Engineer: How does an antibody grip a surface that mixes greasy leucines and isoleucines with exposed backbone and charged arginines? The target is an HTH merR-type domain-containing protein from Candidatus Levybacteria.

Target sequence: MTNQTLSINNLPDLLTVREVAQILRVSPLTIKRWGKRGKLPAIRINSRGDRRYKKEAVLWLLGIQQRG

Starting antibody Fv: VH: QVQLVQSGAEVKKPGASVKVSCKASGYTSTNYNISWVRQAPGQGIEWMGWIIPEPQLTNYAQKVQGRVTMTTDRSTSTAYMDLRSLRSDDTAVYYCARSAYSSKGPRYYDFSMEVWGQGTTVTVSS VL: DVVMTQSPLSLPVTLGQPASISCRSSQSLLDDNGNSRLNWFQQRPGQSPRRLIYKASNRSSGVPDRFSGSGSGTDFTLKISRVEAEDVGFYYCMQSLYSPLTFGGGTKVEIK

In silico complex, binder last:
Amino acid sequence: MTNQTLSINNLPDLLTVREVAQILRVSPLTIKRWGKRGKLPAIRINSRGDRRYKKEAVLWLLGIQQRG
Amino acid sequence: QVQLVQSGAEVKKPGASVKVSCKASGYTSTNYNISWVRQAPGQGIEWMGWIIPEPQLTNYAQKVQGRVTMTTDRSTSTAYMDLRSLRSDDTAVYYCARSAYSSKGPRYYDFSMEVWGQGTTVTVSS
Amino acid sequence: DVVMTQSPLSLPVTLGQPASISCRSSQSLLDDNGNSRLNWFQQRPGQSPRRLIYKASNRSSGVPDRFSGSGSGTDFTLKISRVEAEDVGFYYCMQSLYSPLTFGGGTKVEIK
């Protein structure tokens, strides 16, 4: 099965844990640990602790920054 | 070690599409990205976009956004660049280039275009 | 977009003499690790580009040591210590810190 193509041009500014996991190819648990350590800060959006991540920060981890 | 072999020259009319392939051969690492660039006759080099094969993550140049699709096929080790709605100013040599992931840490990829394909000439004329 | 400005556009050189090409970026190319993400490419007549230098000063495998890169931040230089006939062609700088990736306009090196 082929993966769906993800275009950075079309991604929202805030990403879910699952989107980040897909982009970085790491487990959601790793992403949450990075949030606790400050490596990839999370934005908590409700009392249940749902997390969002800035697209810019995720791209920085990939090794590229976006202009424009 | 790694060689990138591209598909052959194409002659197209305005409004048509072209799909260029870029096949990797030789011993290669499993982590890399593919960039696509083009070079119009007598001109410099223009970046068109890049793709990270897993999970097929792309970023396209604004000038071609909406007309270009970049994909990969892992079973054949081949990357594709599909450019639609061709215009005469799309006449160029199209290159694929790749960089392997070579360092640990937060920066997984290097976009420095380490290895290049031989180029594919696309001519768009009426 | 990061604008990359090369000079000169044309560089006639004498065999055996040094040559120098300048590249400037419209903003700093330093990453968080102190590396400048500036690359140099050579394109011989009729050939595809070949990477010479990455991270401003590191030679790619198989590149002769007469090629060297220097500079940091926004100002970069490619030097050829003793020009050989095979060095004829176009040279391009490219920044790889920001997407879109952007190239300089190129420098044509030719023998006088």

Analyst: It has to cover the nonpolar groups while giving the polar ones partners. All structures and outcomes here are computed, with each substitution's effect inferred from a modelled interface rather than measured. Numbering runs sequentially along each chain; H: and L: mark the antibody's heavy and light chains, and unprefixed residues are the target's.

Engineer: H:Glu54 lies against Arg25, and H:Arg107 against Trp60 and Gly63. Tell me plainly whether H:E54G+H:R107G helps or harms predicted binding.

Analyst: It harms it. H:Gly54 hydrogen-bonds to Arg25 through its backbone, but H:Gly107 only grazes Leu61 to Gly63. Removing both side chains probably sacrifices packing and loosens the loops.

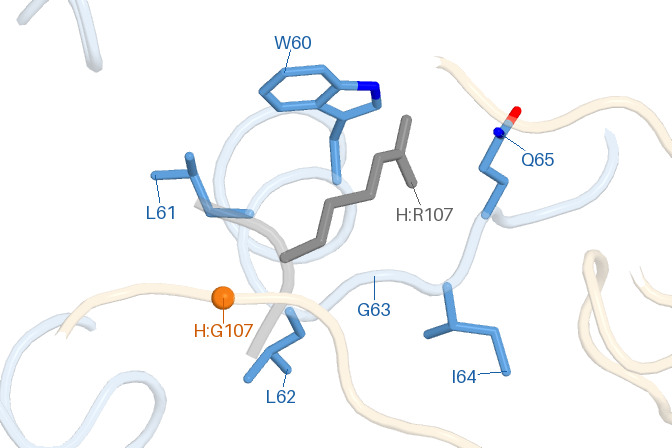
H:R107G near Trp60 to Gln65, with the old side chain gray, the new residue orange and the target blue. Only one of the repeated predictions is pictured each time, with dashes for its possible hydrogen bonds; a bond that most other predictions lack is treated as absent in the text.

Engineer: H:Leu57 nestles against Leu6, Ile8 and Ile23, while L:Leu97 touches Gln65 and pairs with its backbone. Would H:L57Q+L:L97Y help or hurt?

Analyst: Hurt badly, the prediction says. No reliable pose emerges, though a polar amide plausibly suits that greasy patch poorly.

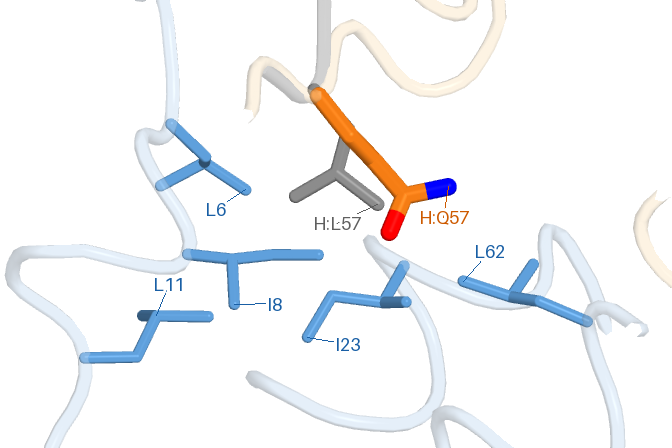
H:L57Q overlaid on the earlier design's pose, beside Leu6, Ile8 and Ile23.

Engineer: H:Glu54 meets Arg25, and H:Phe111 covers Gly63 and Ile64. True or false: H:E54D+H:F111I would boost predicted affinity.

Analyst: False; it goes down. The placement is uncertain, so I can only suspect shorter reach or the missing ring.

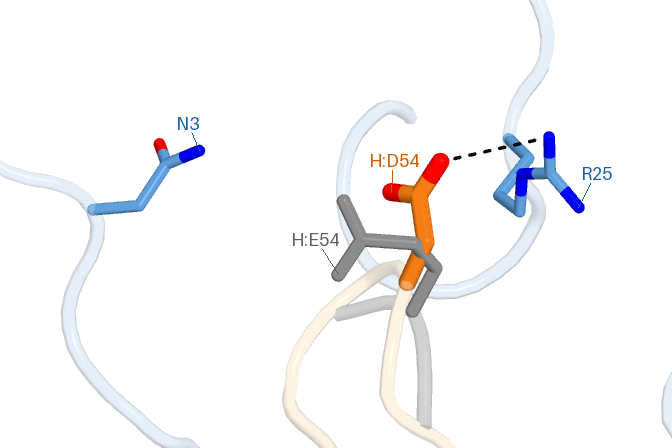
H:E54D with Asn3 and Arg25.

Engineer: L:Ser96 brushes Gly63 and Ile64, and L:Ser99 makes backbone bonds with Gln65 and Arg67. Does L:S96D+L:S99T still hold on as well?

Analyst: No, less well in the model, and without a trustworthy pose. Added charge or branching may disturb the backbone pairing.

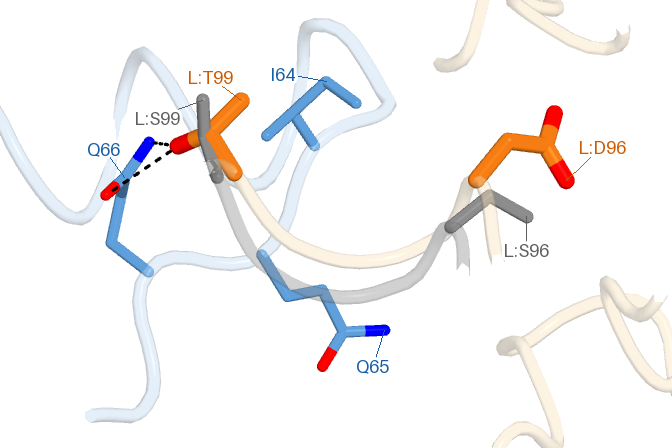
L:S96D+L:S99T near Ile64, Gln65 and Gln66.

Engineer: H:Pro55 rests on Gln22, and H:Leu57 on the Leu6 patch. Does H:P55S+H:L57G help or harm?

Analyst: It harms predicted binding greatly. The geometry is unresolved, but losing proline's rigidity and leucine's bulk could leave a floppy loop with little to bury.

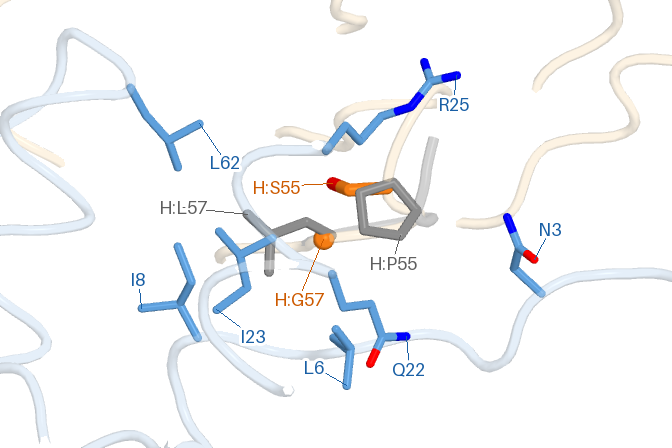
H:P55S+H:L57G overlaid on the earlier design's pose, near Leu6, Ile8, Gln22 and Ile23.

Engineer: H:Trp50 and H:Asn59 both touch Ile8, and H:Asn59 hydrogen-bonds to Asn9. Would H:W50Y+H:N59S help or hurt?

Analyst: The model says it hurts a lot, and offers no dependable arrangement. Two smaller residues may cover Ile8 poorly and fall short of Asn9.

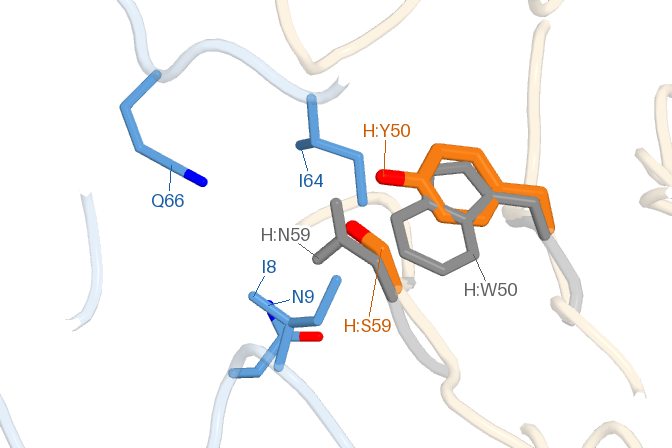
H:W50Y+H:N59S near Ile8 and Asn9.

Engineer: H:Leu57 sits by Leu6, Ile8 and Ile23, and H:Phe111 by Gly63 and Ile64. True or false: H:L57F+H:F111L would raise affinity.

Analyst: False; predicted affinity falls sharply, with no credible pose. Both positions stay hydrophobic, so shape probably matters too.

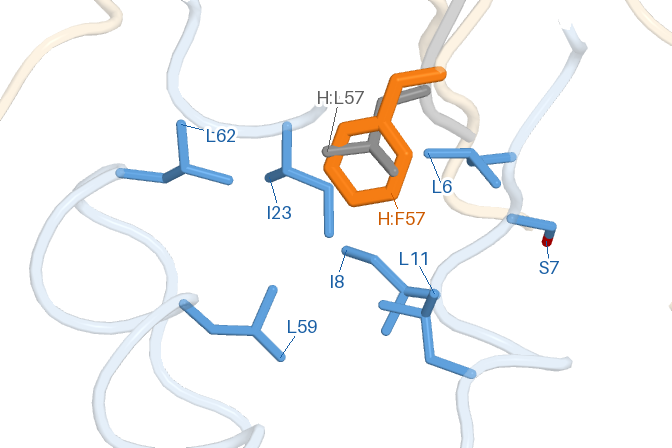
H:L57F among Leu6, Ile8, Ile23 and Leu62.

Engineer: H:Gln56 touches and hydrogen-bonds to Thr5 and pairs with Leu6's backbone; H:Phe111 lies over Gly63 and Ile64. Does H:Q56G+H:F111Y hold on as well?

Analyst: Yes, even better by prediction, and it becomes the working design. H:Tyr111 keeps the packing and adds a hydrogen bond to Leu62's backbone, although H:Tyr109 loses its own. H:Gly56 scarcely meets Leu6, but H:Pro55 now leans on it. The new hydroxyl or a freer turn could be responsible.

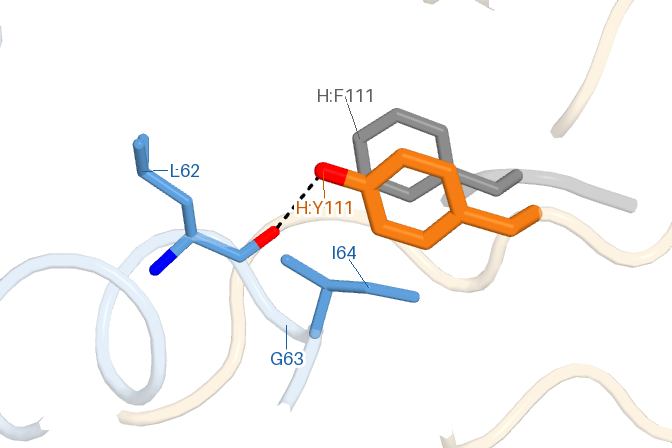
H:F111Y beside Leu62, Gly63 and Ile64.

Engineer: Now H:Pro55 contacts Leu6, Ile23 and Arg25, while H:Arg107 lies on Trp60 and Gly63 and hydrogen-bonds to Gly63 and Gln65. Does H:P55N+H:R107P help or harm?

Analyst: It does severe predicted harm, leaving the pose uncertain. Proline cannot replace arginine's hydrogen bonds, and asparagine may cover the nonpolar patch poorly.

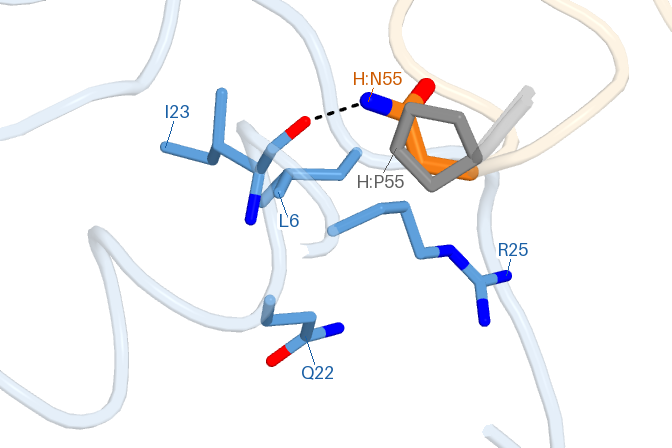
H:P55N near Leu6, Ile23 and Arg25.

Engineer: H:Tyr101 has no consistent target contact, and L:Asp32 touches and hydrogen-bonds to Trp60. Would H:Y101R+L:D32S help or hurt?

Analyst: Help, in the model, so both join the working design. L:Ser32 still touches Trp60 without the hydrogen bond, and H:Arg101 has no lasting contact either. H:Arg107 shifts to Arg25 despite their like charges, and H:Leu57 regains contact with Ile23. The contacts don't clearly explain the gain.

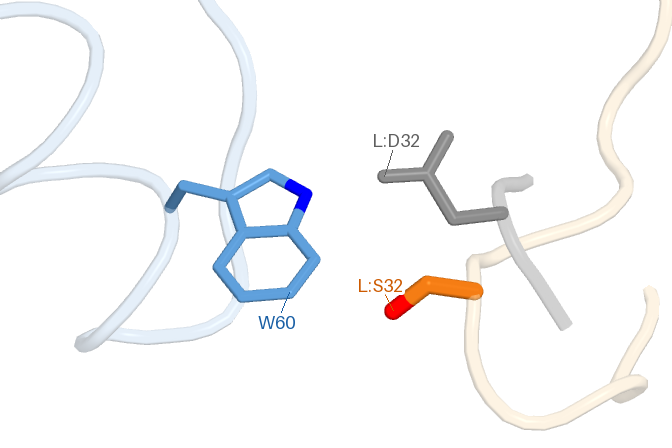
L:D32S beside Trp60.

Engineer: H:Leu57 meets Leu6, Ile8 and Ile23, and H:Tyr108 rests on Gly63. True or false: H:L57F+H:Y108I would boost affinity.

Analyst: False; computed affinity drops. H:Phe57 reaches further, adding Ser7, Leu11, Leu59 and Leu62, and H:Ile108 pairs with Leu61's backbone. Yet H:Glu54 and H:Arg107 lose their packing against Arg25. The larger ring may fill one patch at another's expense.

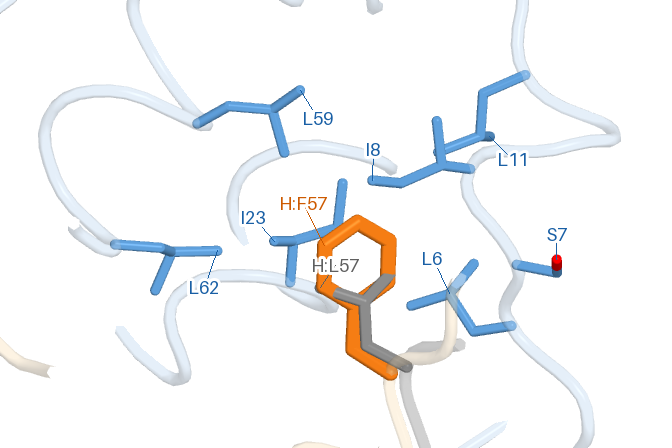
H:L57F among Leu6, Ile8, Leu11, Ile23, Leu59 and Leu62.

Engineer: H:Glu54 now forms a salt bridge with Arg25, and H:Arg107 touches Arg25 and bonds to Leu24's backbone. Does H:E54V+H:R107G hold on as well?

Analyst: No, it is expected to hold less well. H:Val54 touches Arg25 but cannot pair with its charge, and H:Gly107 just skims Leu61 and Leu62. The lost polar bonds probably outweigh any relief of repulsion.

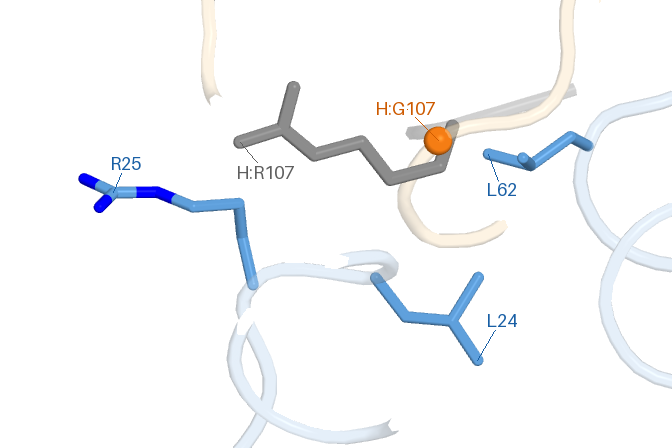
H:R107G near Leu24, Arg25 and Leu62.

Engineer: H:Tyr111 bonds to Leu62 and covers Gly63 and Ile64; L:Ser32 touches Trp60. Does H:Y111N+L:S32A help or harm?

Analyst: It harms predicted binding heavily, and no convincing pose remains. Asparagine can hydrogen-bond, but probably cannot replace the ring's broad face.

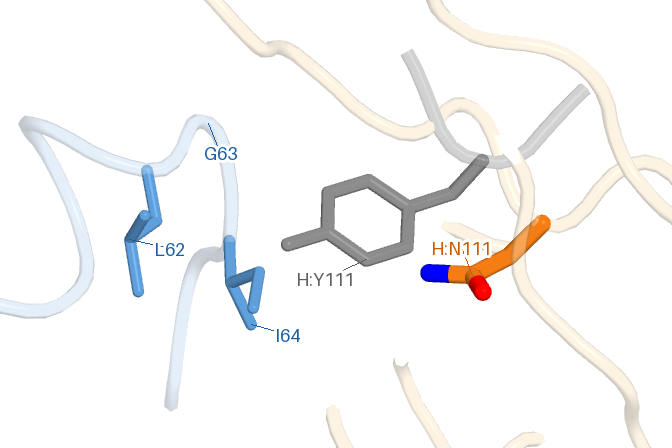
H:Y111N near Leu62, Gly63 and Ile64.

Engineer: H:Gly56 now pairs with Leu6's backbone, and L:Ser32 sits against Trp60. Would H:G56R+L:S32A help or hurt?

Analyst: Hurt, by prediction. H:Arg56 keeps the pairing, touches Asn3 and Thr5, and bonds to Asn3's backbone, while L:Ala32 still meets Trp60. Those added contacts leave the decline unexplained.

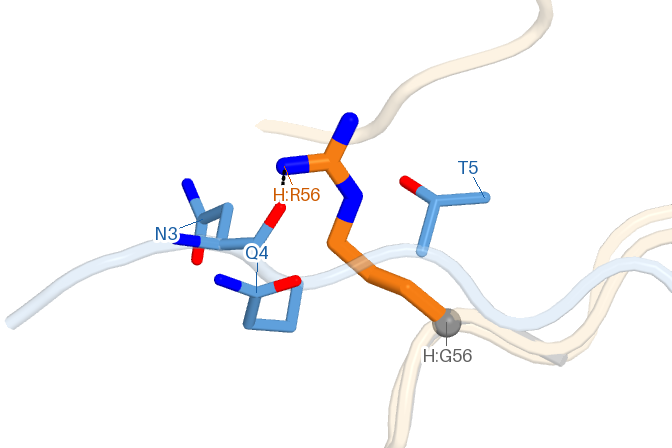
H:G56R beside Asn3, Gln4 and Thr5.

Engineer: H:Pro55 lies against Leu6, Ile23 and Arg25, and L:Leu97 touches and pairs with Gln65. True or false: H:P55Q+L:L97I would raise affinity.

Analyst: False; modelled affinity plunges. L:Ile97 keeps the same contacts, while H:Gln55 trades packing for hydrogen bonds to the Ile23 and Leu24 backbone. The H:Glu54 salt bridge and H:Leu57's contact with Ile8 vanish, suggesting that proline holds its neighbours in place.

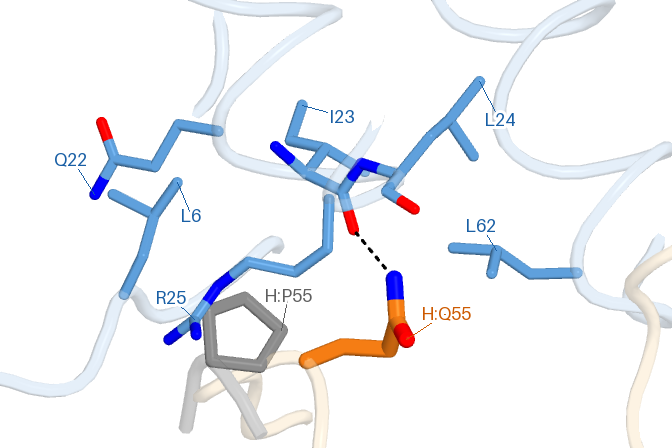
H:P55Q near Leu6, Ile23, Leu24 and Arg25.

Engineer: H:Pro55 has those same partners, and L:Ser99 touches Ile64 and pairs with Gln65's backbone. Does H:P55N+L:S99D hold on as well?

Analyst: No, far less well in the model. H:Asn55 bonds to Ile23's backbone and still meets Arg25 but leaves Leu6, and L:Asp99 keeps the pairing but leaves Ile64. H:Leu57 also loses Ile23, and H:Asn59 its bond to Asn9. Polar groups seem poor replacements for this packing.

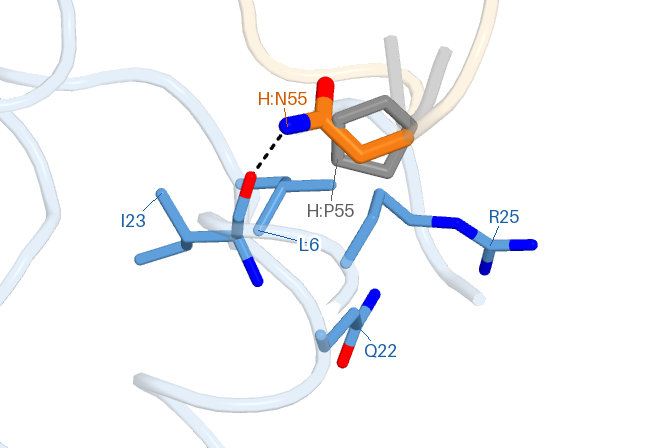
H:P55N beside Leu6, Ile23 and Arg25.

Engineer: From those same contacts, does H:P55A+L:S99Y help or harm?

Analyst: It harms predicted binding. L:Tyr99 spreads across Ile8, Leu59 and Ile64 to Gln66, hydrogen-bonding to Gln66. But H:Ala55 retains only Ile23, the Arg25 salt bridge breaks, and L:Arg37 loses its bond to Gly63. Losing proline could mask a useful tyrosine, or the tyrosine could itself displace the fit.

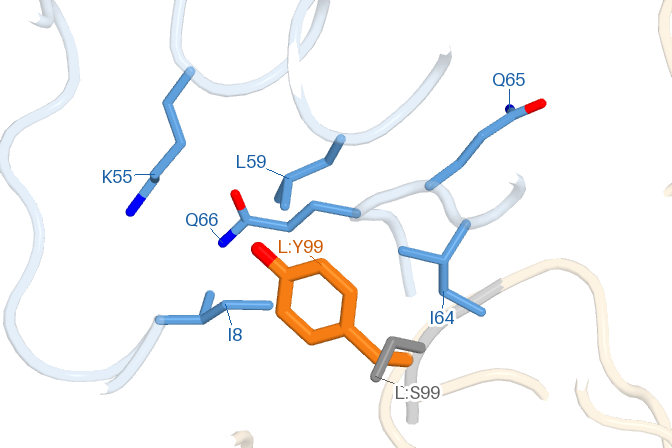
L:S99Y among Ile8, Leu59, Ile64, Gln65 and Gln66.

Engineer: H:Glu54 pairs with Arg25's charge, and L:Ser32 touches Trp60. Would H:E54M+L:S32D help or hurt?

Analyst: Hurt, as computed. L:Asp32 restores the hydrogen bond to Trp60, but H:Met54 touches Arg25 without a salt bridge, and H:Arg107 moves from Arg25 back to Trp60. The missing charge pair is a plausible cause, though not an isolated one.

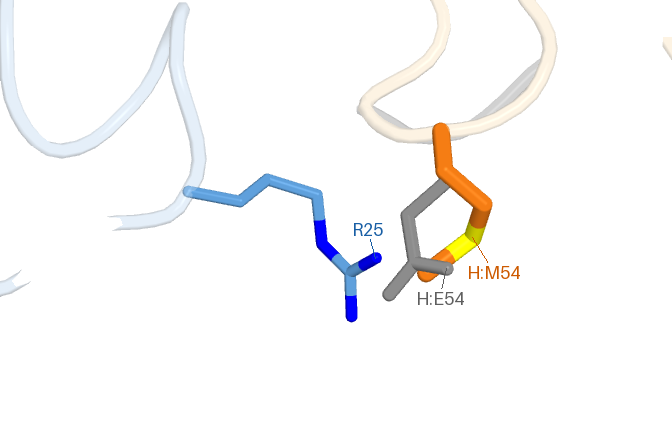
H:E54M beside Arg25.

Engineer: Which candidate comes out best overall?

Analyst: The working design carrying H:Q56G+H:Y101R+H:F111Y+L:D32S. Its predicted binding is far better than the starting design's, with moderate confidence in the interface.

Final sequence: VH: QVQLVQSGAEVKKPGASVKVSCKASGYTSTNYNISWVRQAPGQGIEWMGWIIPEPGLTNYAQKVQGRVTMTTDRSTSTAYMDLRSLRSDDTAVYYCARSARSSKGPRYYDYSMEVWGQGTTVTVSS VL: DVVMTQSPLSLPVTLGQPASISCRSSQSLLDSNGNSRLNWFQQRPGQSPRRLIYKASNRSSGVPDRFSGSGSGTDFTLKISRVEAEDVGFYYCMQSLYSPLTFGGGTKVEIK

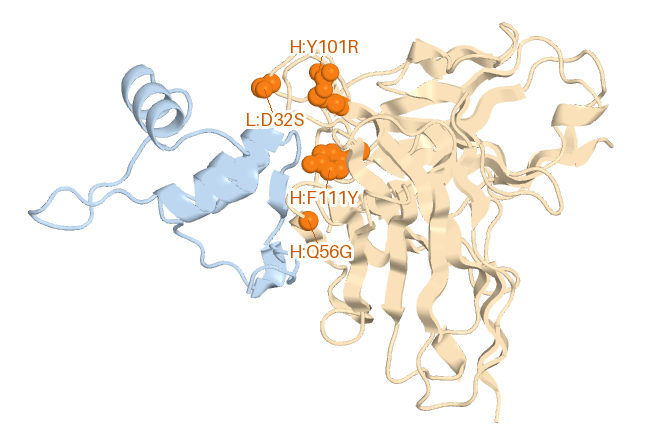
The whole final complex, with the target pale blue, the binder pale orange and the side chains that differ from the start as orange spheres.

Engineer: So what does this target want from a binder?

Analyst: Every candidate changes two residues, so single-position lessons are inferences. Around Leu6, Ile8 and Ile23, the predictions favor fitted nonpolar packing from H:Pro55, H:Leu57 and H:Trp50. Beside these, they favor H:Gly56 and H:Thr58 pairing with target backbone, H:Asn59 bonding to Asn9, and H:Glu54 supplying a long acidic partner for Arg25, with H:Arg107 reaching Leu24's backbone.

Across Leu62 to Gln65, they favor an aromatic ring with a hydroxyl, H:Tyr111, and backbone pairing from H:Tyr109, L:Leu97 and L:Ser99. Small, polar L:Ser32 appears to suit Trp60. They argue against replacing H:Pro55, making H:Leu57 polar, smaller or bulkier, removing the ring from H:Tyr111, or giving up the Arg25 salt bridge. Extra contacts in one place often accompany weaker predicted binding when established ones elsewhere are lost.